# Interface substitutions in a minibinder for a Bacillota DNA methyltransferase

The target was a site-specific DNA-methyltransferase (adenine-specific) from Bacillota.

Target sequence: MVMMGPALKYPGAKWQIADWIISNLPPHRTYLEPFVGSGAIFFNKKKSVVETLNDLDGNIINFFKVCREQPQELVRLVQFTPWSREEYMNTLTFAGEESYFQRTGNELEDARRLLVRMWQSRGSKTSDRSGWRHDKQGRSSSSCPREWKRIPERIKQTADRLQDAQLENRPAIDVIMQYHFPEVLIYADPPYPLSTRSKRMYANEMTDADHVQLLEALDQHPGPVLLSGYSCELYDARLKHWTRKTVKAFAEGGREREEVLWINPVANLAIGTRLF

Starting binder sequence: SLPGETDAESNERIRGALKRARRALNVAERRVREWEANGGKKQKRPDMIIREFIVVILIFLQGLLDENDNIEDDLLATIAEHQRWANRLIARL

Backbone model:
Amino acid sequence: MVMMGPALKYPGAKWQIADWIISNLPPHRTYLEPFVGSGAIFFNKKKSVVETLNDLDGNIINFFKVCREQPQELVRLVQFTPWSREEYMNTLTFAGEESYFQRTGNELEDARRLLVRMWQSRGSKTSDRSGWRHDKQGRSSSSCPREWKRIPERIKQTADRLQDAQLENRPAIDVIMQYHFPEVLIYADPPYPLSTRSKRMYANEMTDADHVQLLEALDQHPGPVLLSGYSCELYDARLKHWTRKTVKAFAEGGREREEVLWINPVANLAIGTRLF
Amino acid sequence: SLPGETDAESNERIRGALKRARRALNVAERRVREWEANGGKKQKRPDMIIREFIVVILIFLQGLLDENDNIEDDLLATIAEHQRWANRLIARL
Repeated sequence: MVMMGPALKYPGAKWQIADWIISNLPPHRTYLEPFVGSGAIFFNKKKSVVETLNDLDGNIINFFKVCREQPQELVRLVQFTPWSREEYMNTLTFAGEESYFQRTGNELEDARRLLVRMWQSRGSKTSDRSGWRHDKQGRSSSSCPREWKRIPERIKQTADRLQDAQLENRPAIDVIMQYHFPEVLIYADPPYPLSTRSKRMYANEMTDADHVQLLEALDQHPGPVLLSGYSCELYDARLKHWTRKTVKAFAEGGREREEVLWINPVANLAIGTRLF
Repeated sequence: SLPGETDAESNERIRGALKRARRALNVAERRVREWEANGGKKQKRPDMIIREFIVVILIFLQGLLDENDNIEDDLLATIAEHQRWANRLIARL
């Protein structure tokens, strides 16, 4: 199956394992993604009747809004934006505690600048400044400018898929509680706890207490829930009654990394009966 | 219906899906019977997992109706029968 590639590059994205995650999604008419990020699962799953995408990071939601409402204008702007150090450096903001990215007040320009910031940086970090990414030796079959040339088409695909989606920019728990119905499938991919990483990667990091509150809300949800993350004691201890599956993936630099999927009891029962 | 699928191919796919739905309903019914044998409604609350699973089955069945055209009459009747079966199980909870 041909998978859609990302328009927005974003840390922790699940594009590499999206097929595996999607294979575990029970039938659903209503879908909620409280931590959408770059949308790896949403853009590759079968479309359902009511689909809601949420992220606390307003820059992500602005990007998706602009893709849906002004796709031709964004495509045009990106087509004329070079792969260049100056363009990348112009997107750098030392954001204190609240934002890695300074908004200009122009939603369209902000979407373009976010693409430059995330695609042209070495680490795609939202919490730190990174160096400008560029090819020096040509050791791969694809160069940075050639990757950049693909983005206009990905913007068009993103716009098409978002036509009927609902976009939210709220705390994840608030949205989860708003959709507290058995018909709603939740796929949650929160930022991983800091204890599982060596450095901050997200502008909106969660404390251990935030994670506990999230797990309580997800565990109380009366419908199917799939939760992705890393192995960590906090999640493993609190989700002992969920089914735990793992898959190997490759991190930046080719290192192997184990991804975890926690599946709540109703979702696991649907999987076990092979309904789908 | 899927792109490029003939009516015959679509209906054969639906027939397979209904076999899977029947298997799921048999599992749900077994669990309802086990719940009833352990006290049933005398317990304070219905088994939330059983009810939620039957809802997933109902969503699957409705999806067959929503996503496919030109469904054979016997398959439409089977979908309706499975929907009634699911609803009877919910009523017992």

Every structure and effect reported here was computationally predicted rather than measured.

## Binder helix 1 and the target's C-terminal segment

The first variant substituted A to I at position 24, where the binder's alanine rested against target L275. This variant was predicted to bind far worse than the starting design, which remained the working design. It could not be placed reliably on the target, possibly because branched isoleucine needed more room than the site allowed.

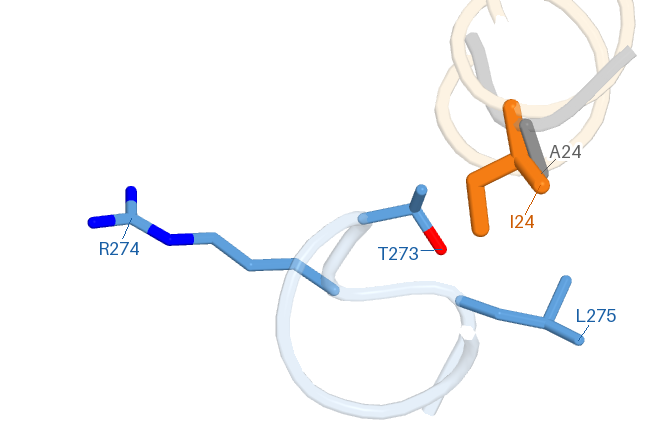
A to I at position 24, overlaid on the earlier design's pose, with the old side chain gray, the new one orange and target T273, R274 and L275 blue. Each close-up shows one of several predicted models, with close polar atoms joined by dashes; some don't hold up in repeat predictions, and the text doesn't count them.

The same alanine beside target L275 was next substituted A to N. Introduced into the binder, asparagine severely compromised the predicted affinity, and A24 was retained. No dependable binding mode emerged. The amide may have been too large, or too polar to sit against a leucine.

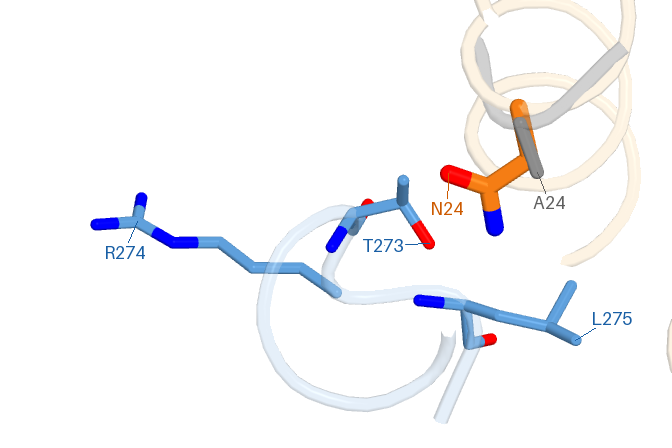
A to N at position 24, overlaid on the earlier pose, with target T273, R274 and L275.

R to I at position 20 replaced an arginine that lay against target L275 and hydrogen-bonded to its backbone. The computed binding verdict was strongly unfavorable, and R20 stayed. The complex was too uncertain to interpret, so this variant alone could not distinguish the loss of arginine from a poor fit of isoleucine.

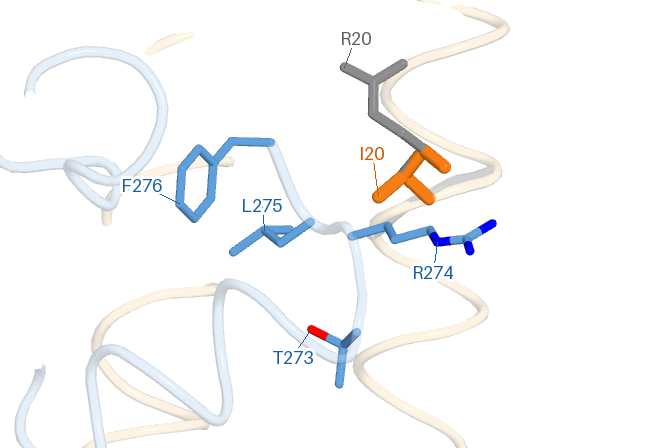
R to I at position 20, overlaid on the earlier pose, with target T273 through F276.

A to L at position 24 again altered the alanine touching target L275. Carrying leucine, the binder was expected to attach far less firmly, and the working design was unchanged. Its placement was unresolved. Since polar and nonpolar replacements had fared alike, size was the likeliest constraint here.

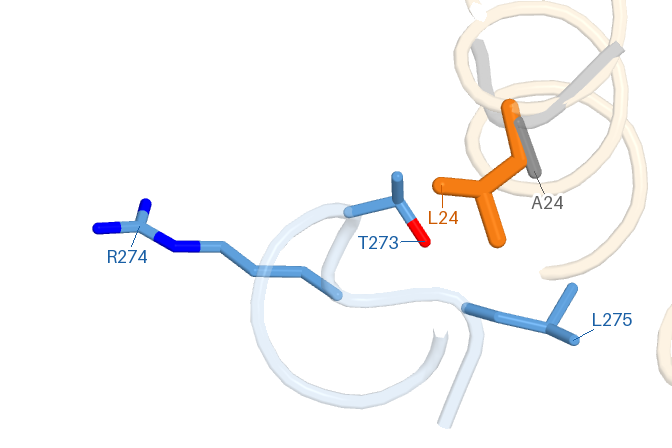
A to L at position 24, overlaid on the earlier pose, with target T273, R274 and L275.

Farther along helix 1, R to L at position 31 replaced an arginine that only grazed target L269. The variant was predicted to bind far better and became the working design. L31 settled against L269, a helical residue of the target. A compact hydrocarbon side chain probably suited this nonpolar surface better than a flexible, charged one.

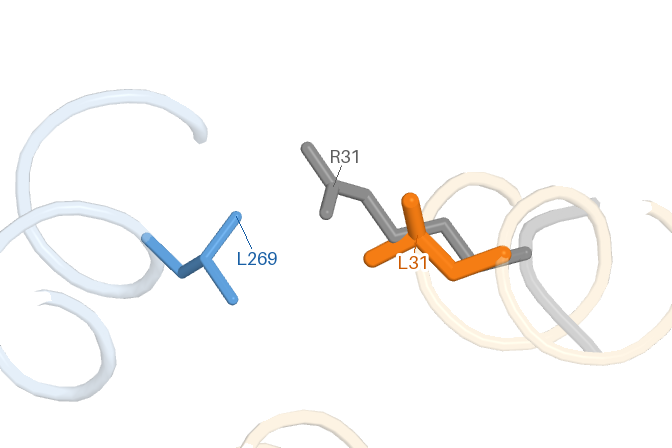
R to L at position 31, with target L269.

## Along binder helix 2

F to K at position 60 replaced a ring that contacted the target's loop residues P27 and L275. With lysine introduced, the modelled affinity fell steeply, and F60 was kept. No trustworthy arrangement of the complex was obtained. Lysine presumably brought a charge into a nonpolar site while removing the ring's broad surface.

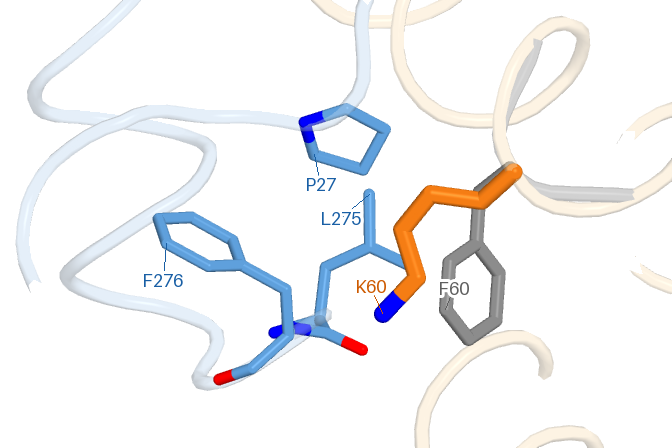
F to K at position 60, overlaid on the earlier pose, with target P27, L275 and F276.

F to R at position 53 altered the residue covering L269, A270 and T273 on a target helix. For this substitution, the predicted effect on binding was highly unfavorable, and it was not adopted. The binder's position could not be established, plausibly because a charged guanidinium group matched this largely hydrophobic patch poorly.

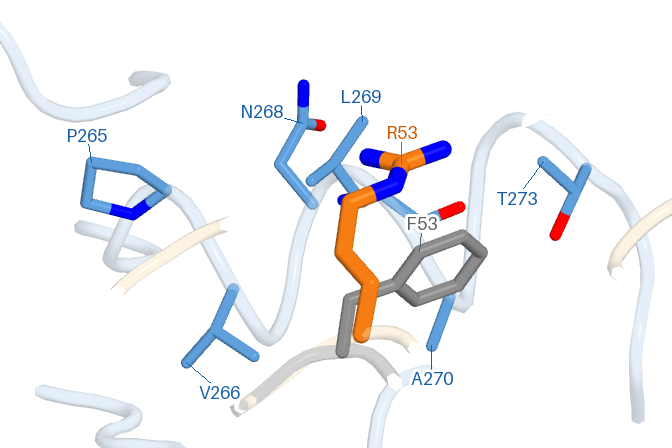
F to R at position 53, overlaid on the earlier pose, with target residues including L269, A270 and T273.

I to L at position 54 changed a residue with no persistent target contact. With this leucine, the binder was expected to attach more firmly, and L54 joined L31 in the working design. Leucine made no lasting contact either, so the interface did not explain the gain. Its greater helix propensity, or a better fit within the binder, may have contributed.

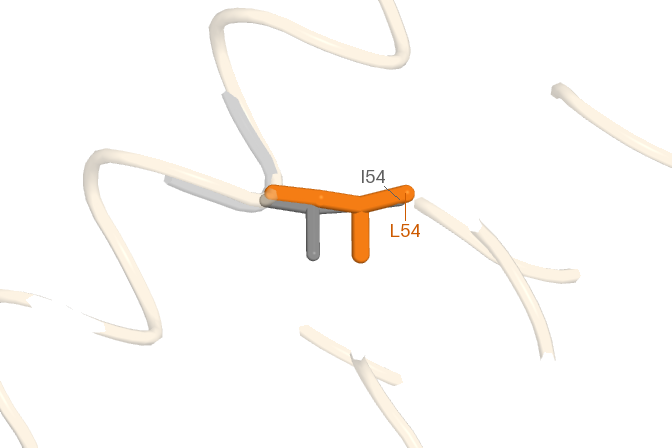
I to L at position 54, with no target residue near enough to be drawn.

D to N at position 66 neutralized an aspartate that formed a salt bridge with target R29. The variant was predicted to bind about as well as the working design, which kept D66. Asparagine only brushed R29, suggesting that the salt bridge added little, as is common for ion pairs exposed to water.

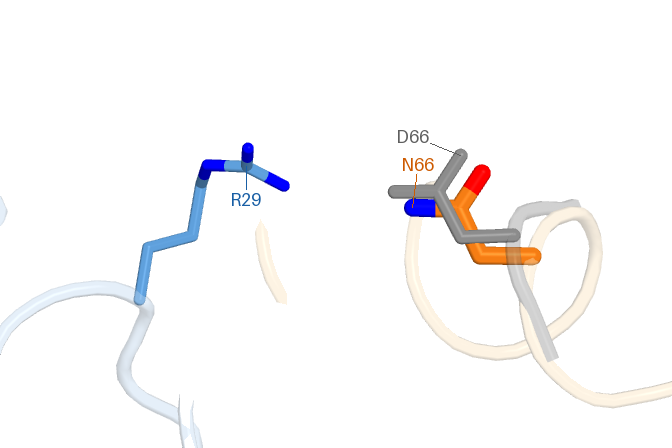
D to N at position 66, with target R29.

F to I at position 60 exchanged the ring against target P27 and L275 for an aliphatic side chain. Once introduced, isoleucine greatly reduced the computed affinity, and F60 remained. The variant had no reliable bound geometry. Together with the lysine result, this implied that the site needed phenylalanine's reach or flat shape as well as hydrophobicity.

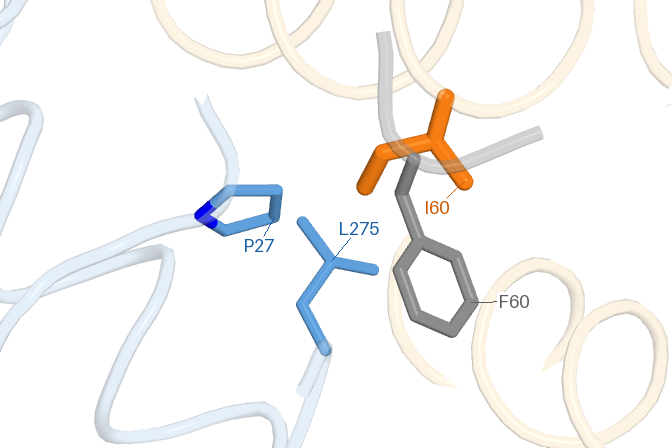
F to I at position 60, with target P27 and L275.

F to Y at position 53 added a hydroxyl to the ring lying on target L269, A270 and T273. The verdict on predicted binding was strongly unfavorable, and F53 was retained. Tyrosine preserved those contacts and hydrogen-bonded to T273, but binder L31 lost its contact with target L269. Accommodating the hydroxyl may have disturbed neighboring packing at a cost that the hydrogen bond could not repay.

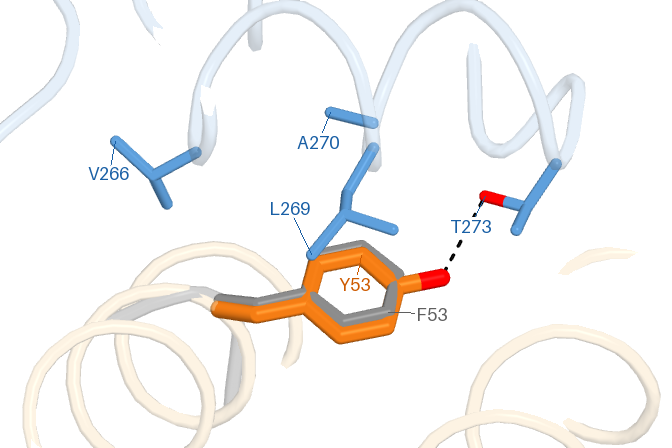
F to Y at position 53, with target V266, L269, A270 and T273.

## Positions 23 and 35 of binder helix 1

R to A at position 23 shortened an arginine that hydrogen-bonded to the backbone of target T273 and R274. Carrying alanine, the binder was predicted to hold less firmly, so R23 stayed. A23 had no sustained contact with the target. Arginine's length and hydrogen-bond donors probably helped secure the target's C-terminal segment.

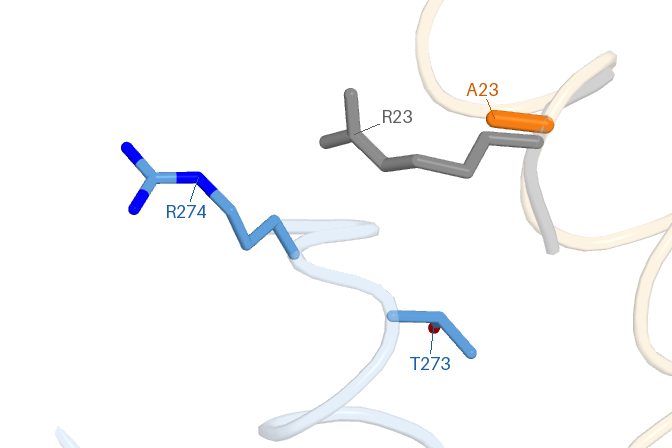
R to A at position 23, with target T273 and R274.

W to F at position 35 replaced a tryptophan that did not consistently touch the target. Modelled binding was about the same, and the working design kept W35. Phenylalanine likewise formed no stable contact, which suggested that ring size mattered little here.

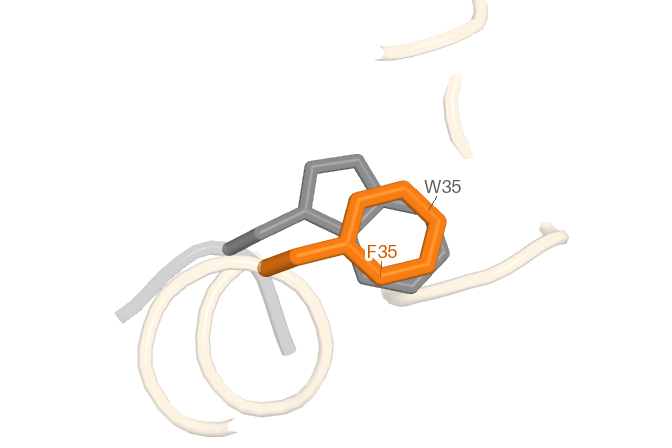
W to F at position 35, with no target residue near enough to be drawn.

## Binder helix 2 beside target P222 and V266

E to Y at position 52 replaced a glutamate that leaned on target P222 and V266. Placed in the binder, tyrosine sharply lowered the predicted affinity and was not carried forward. It contacted target P26, P224 and V266 and hydrogen-bonded to the backbone of P27, while binder V55 lost its packing against target P182. The bulky ring may have gained its own contacts by displacing the rest of the helix.

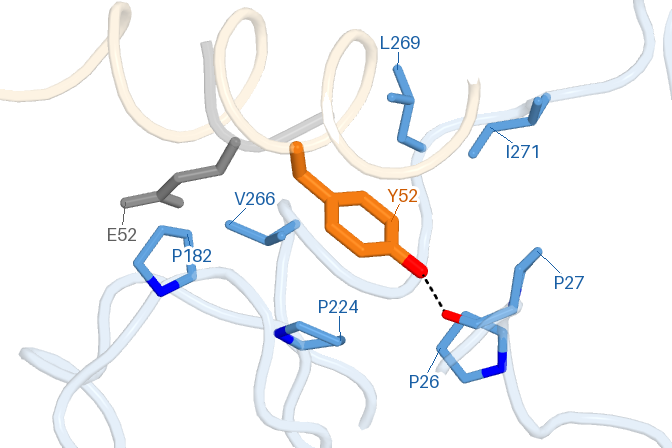
E to Y at position 52, with target residues including P26, P27, P182, P224 and V266.

E to G at position 52 removed the side chain lying against target P222 and V266. Here the computed binding verdict was favorable, and G52 entered the working design alongside L31 and L54. Glycine only skimmed target P182, P222 and V266. Elsewhere, binder R45 gained a salt bridge with target D219 and a hydrogen bond to its backbone, and binder R20 gained a hydrogen bond to the backbone of target R274, although binder I59 lost contact with target E183. Removing bulk and charge may have let the helix seat better, consistent with the opposite effect of tyrosine.

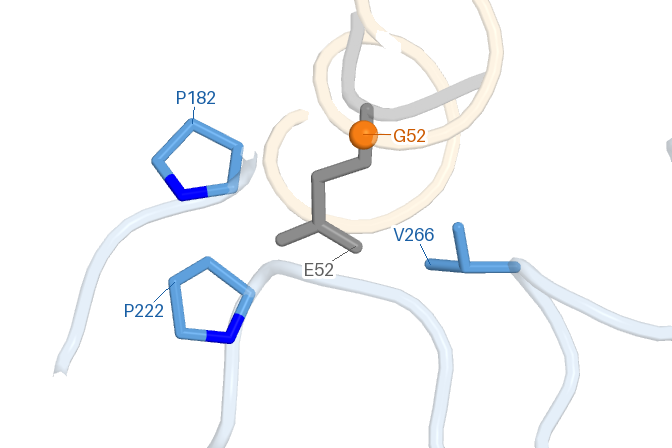
E to G at position 52, with target P182, P222 and V266.

## Binder helix 1 beside target R274 and L275

R to G at position 20 removed an arginine that now lay along target R274 and L275 and hydrogen-bonded to their backbone. Bearing glycine, the binder was expected to attach with roughly equal firmness, and R20 was kept. G20 made only marginal contact with target T273, R274 and L275. However, binder R23 gained a hydrogen bond to the R274 backbone, and binder A24 and I57 came to rest against L275. These neighbors apparently compensated, so the earlier isoleucine result more likely reflected an ill-fitting branched side chain than a need for arginine.

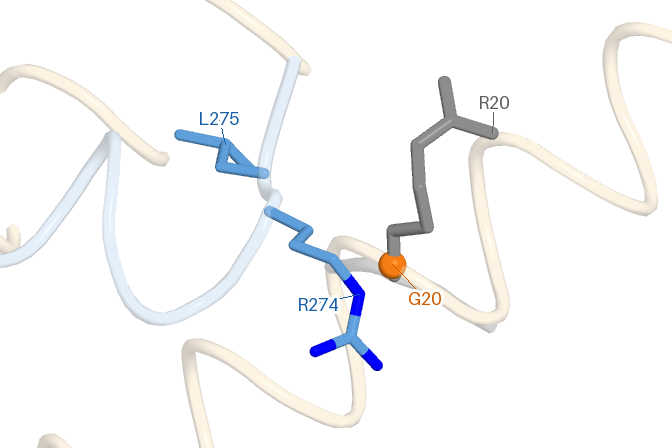
R to G at position 20, with target R274 and L275.

## The interface as a whole

The best design combined R to L at position 31, E to G at position 52 and I to L at position 54. It was predicted to bind far better than the starting design, and its interface was modelled with confidence.

Final binder sequence: SLPGETDAESNERIRGALKRARRALNVAERLVREWEANGGKKQKRPDMIIRGFLVVILIFLQGLLDENDNIEDDLLATIAEHQRWANRLIARL

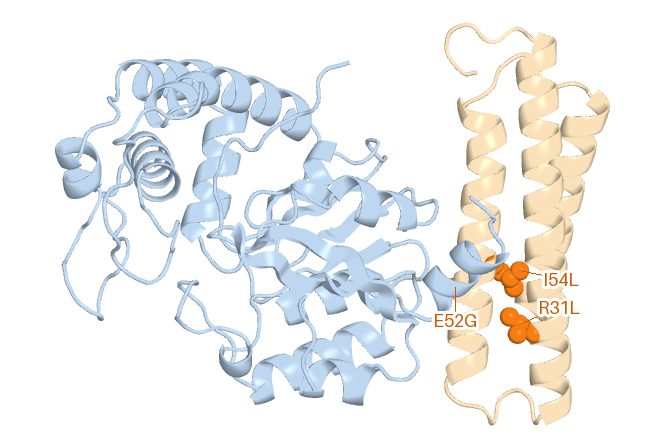
The final complex, with the target pale blue, the binder pale orange and the side chains that differ from the start as orange spheres.

The predictions favored a hydrophobic binder face built around phenylalanine, with F53 on target L269, A270 and T273, and F60 on target P27 and L275. Leucine at position 31 extended this face over target L269. Binder V27, M48, I49, V55, V56 and I59 supplied further packing but were not varied. Away from direct contact, leucine was preferred to isoleucine at position 54.

Among polar contacts, the predictions supported an arginine at binder position 23 to reach the target's C-terminal backbone, whereas the R20 side chain and the charge of D66 each appeared dispensable. The salt bridges from binder R45 to target D219 and from binder E67 to target K46 were not tested directly.

The predictions also favored small residues where space seemed limited: alanine at position 24 and glycine at position 52. The substitutions to avoid were larger residues at 24, tyrosine at 52, isoleucine at 20, and charged, hydroxylated or smaller aliphatic replacements of the kinds tried at F53 or F60.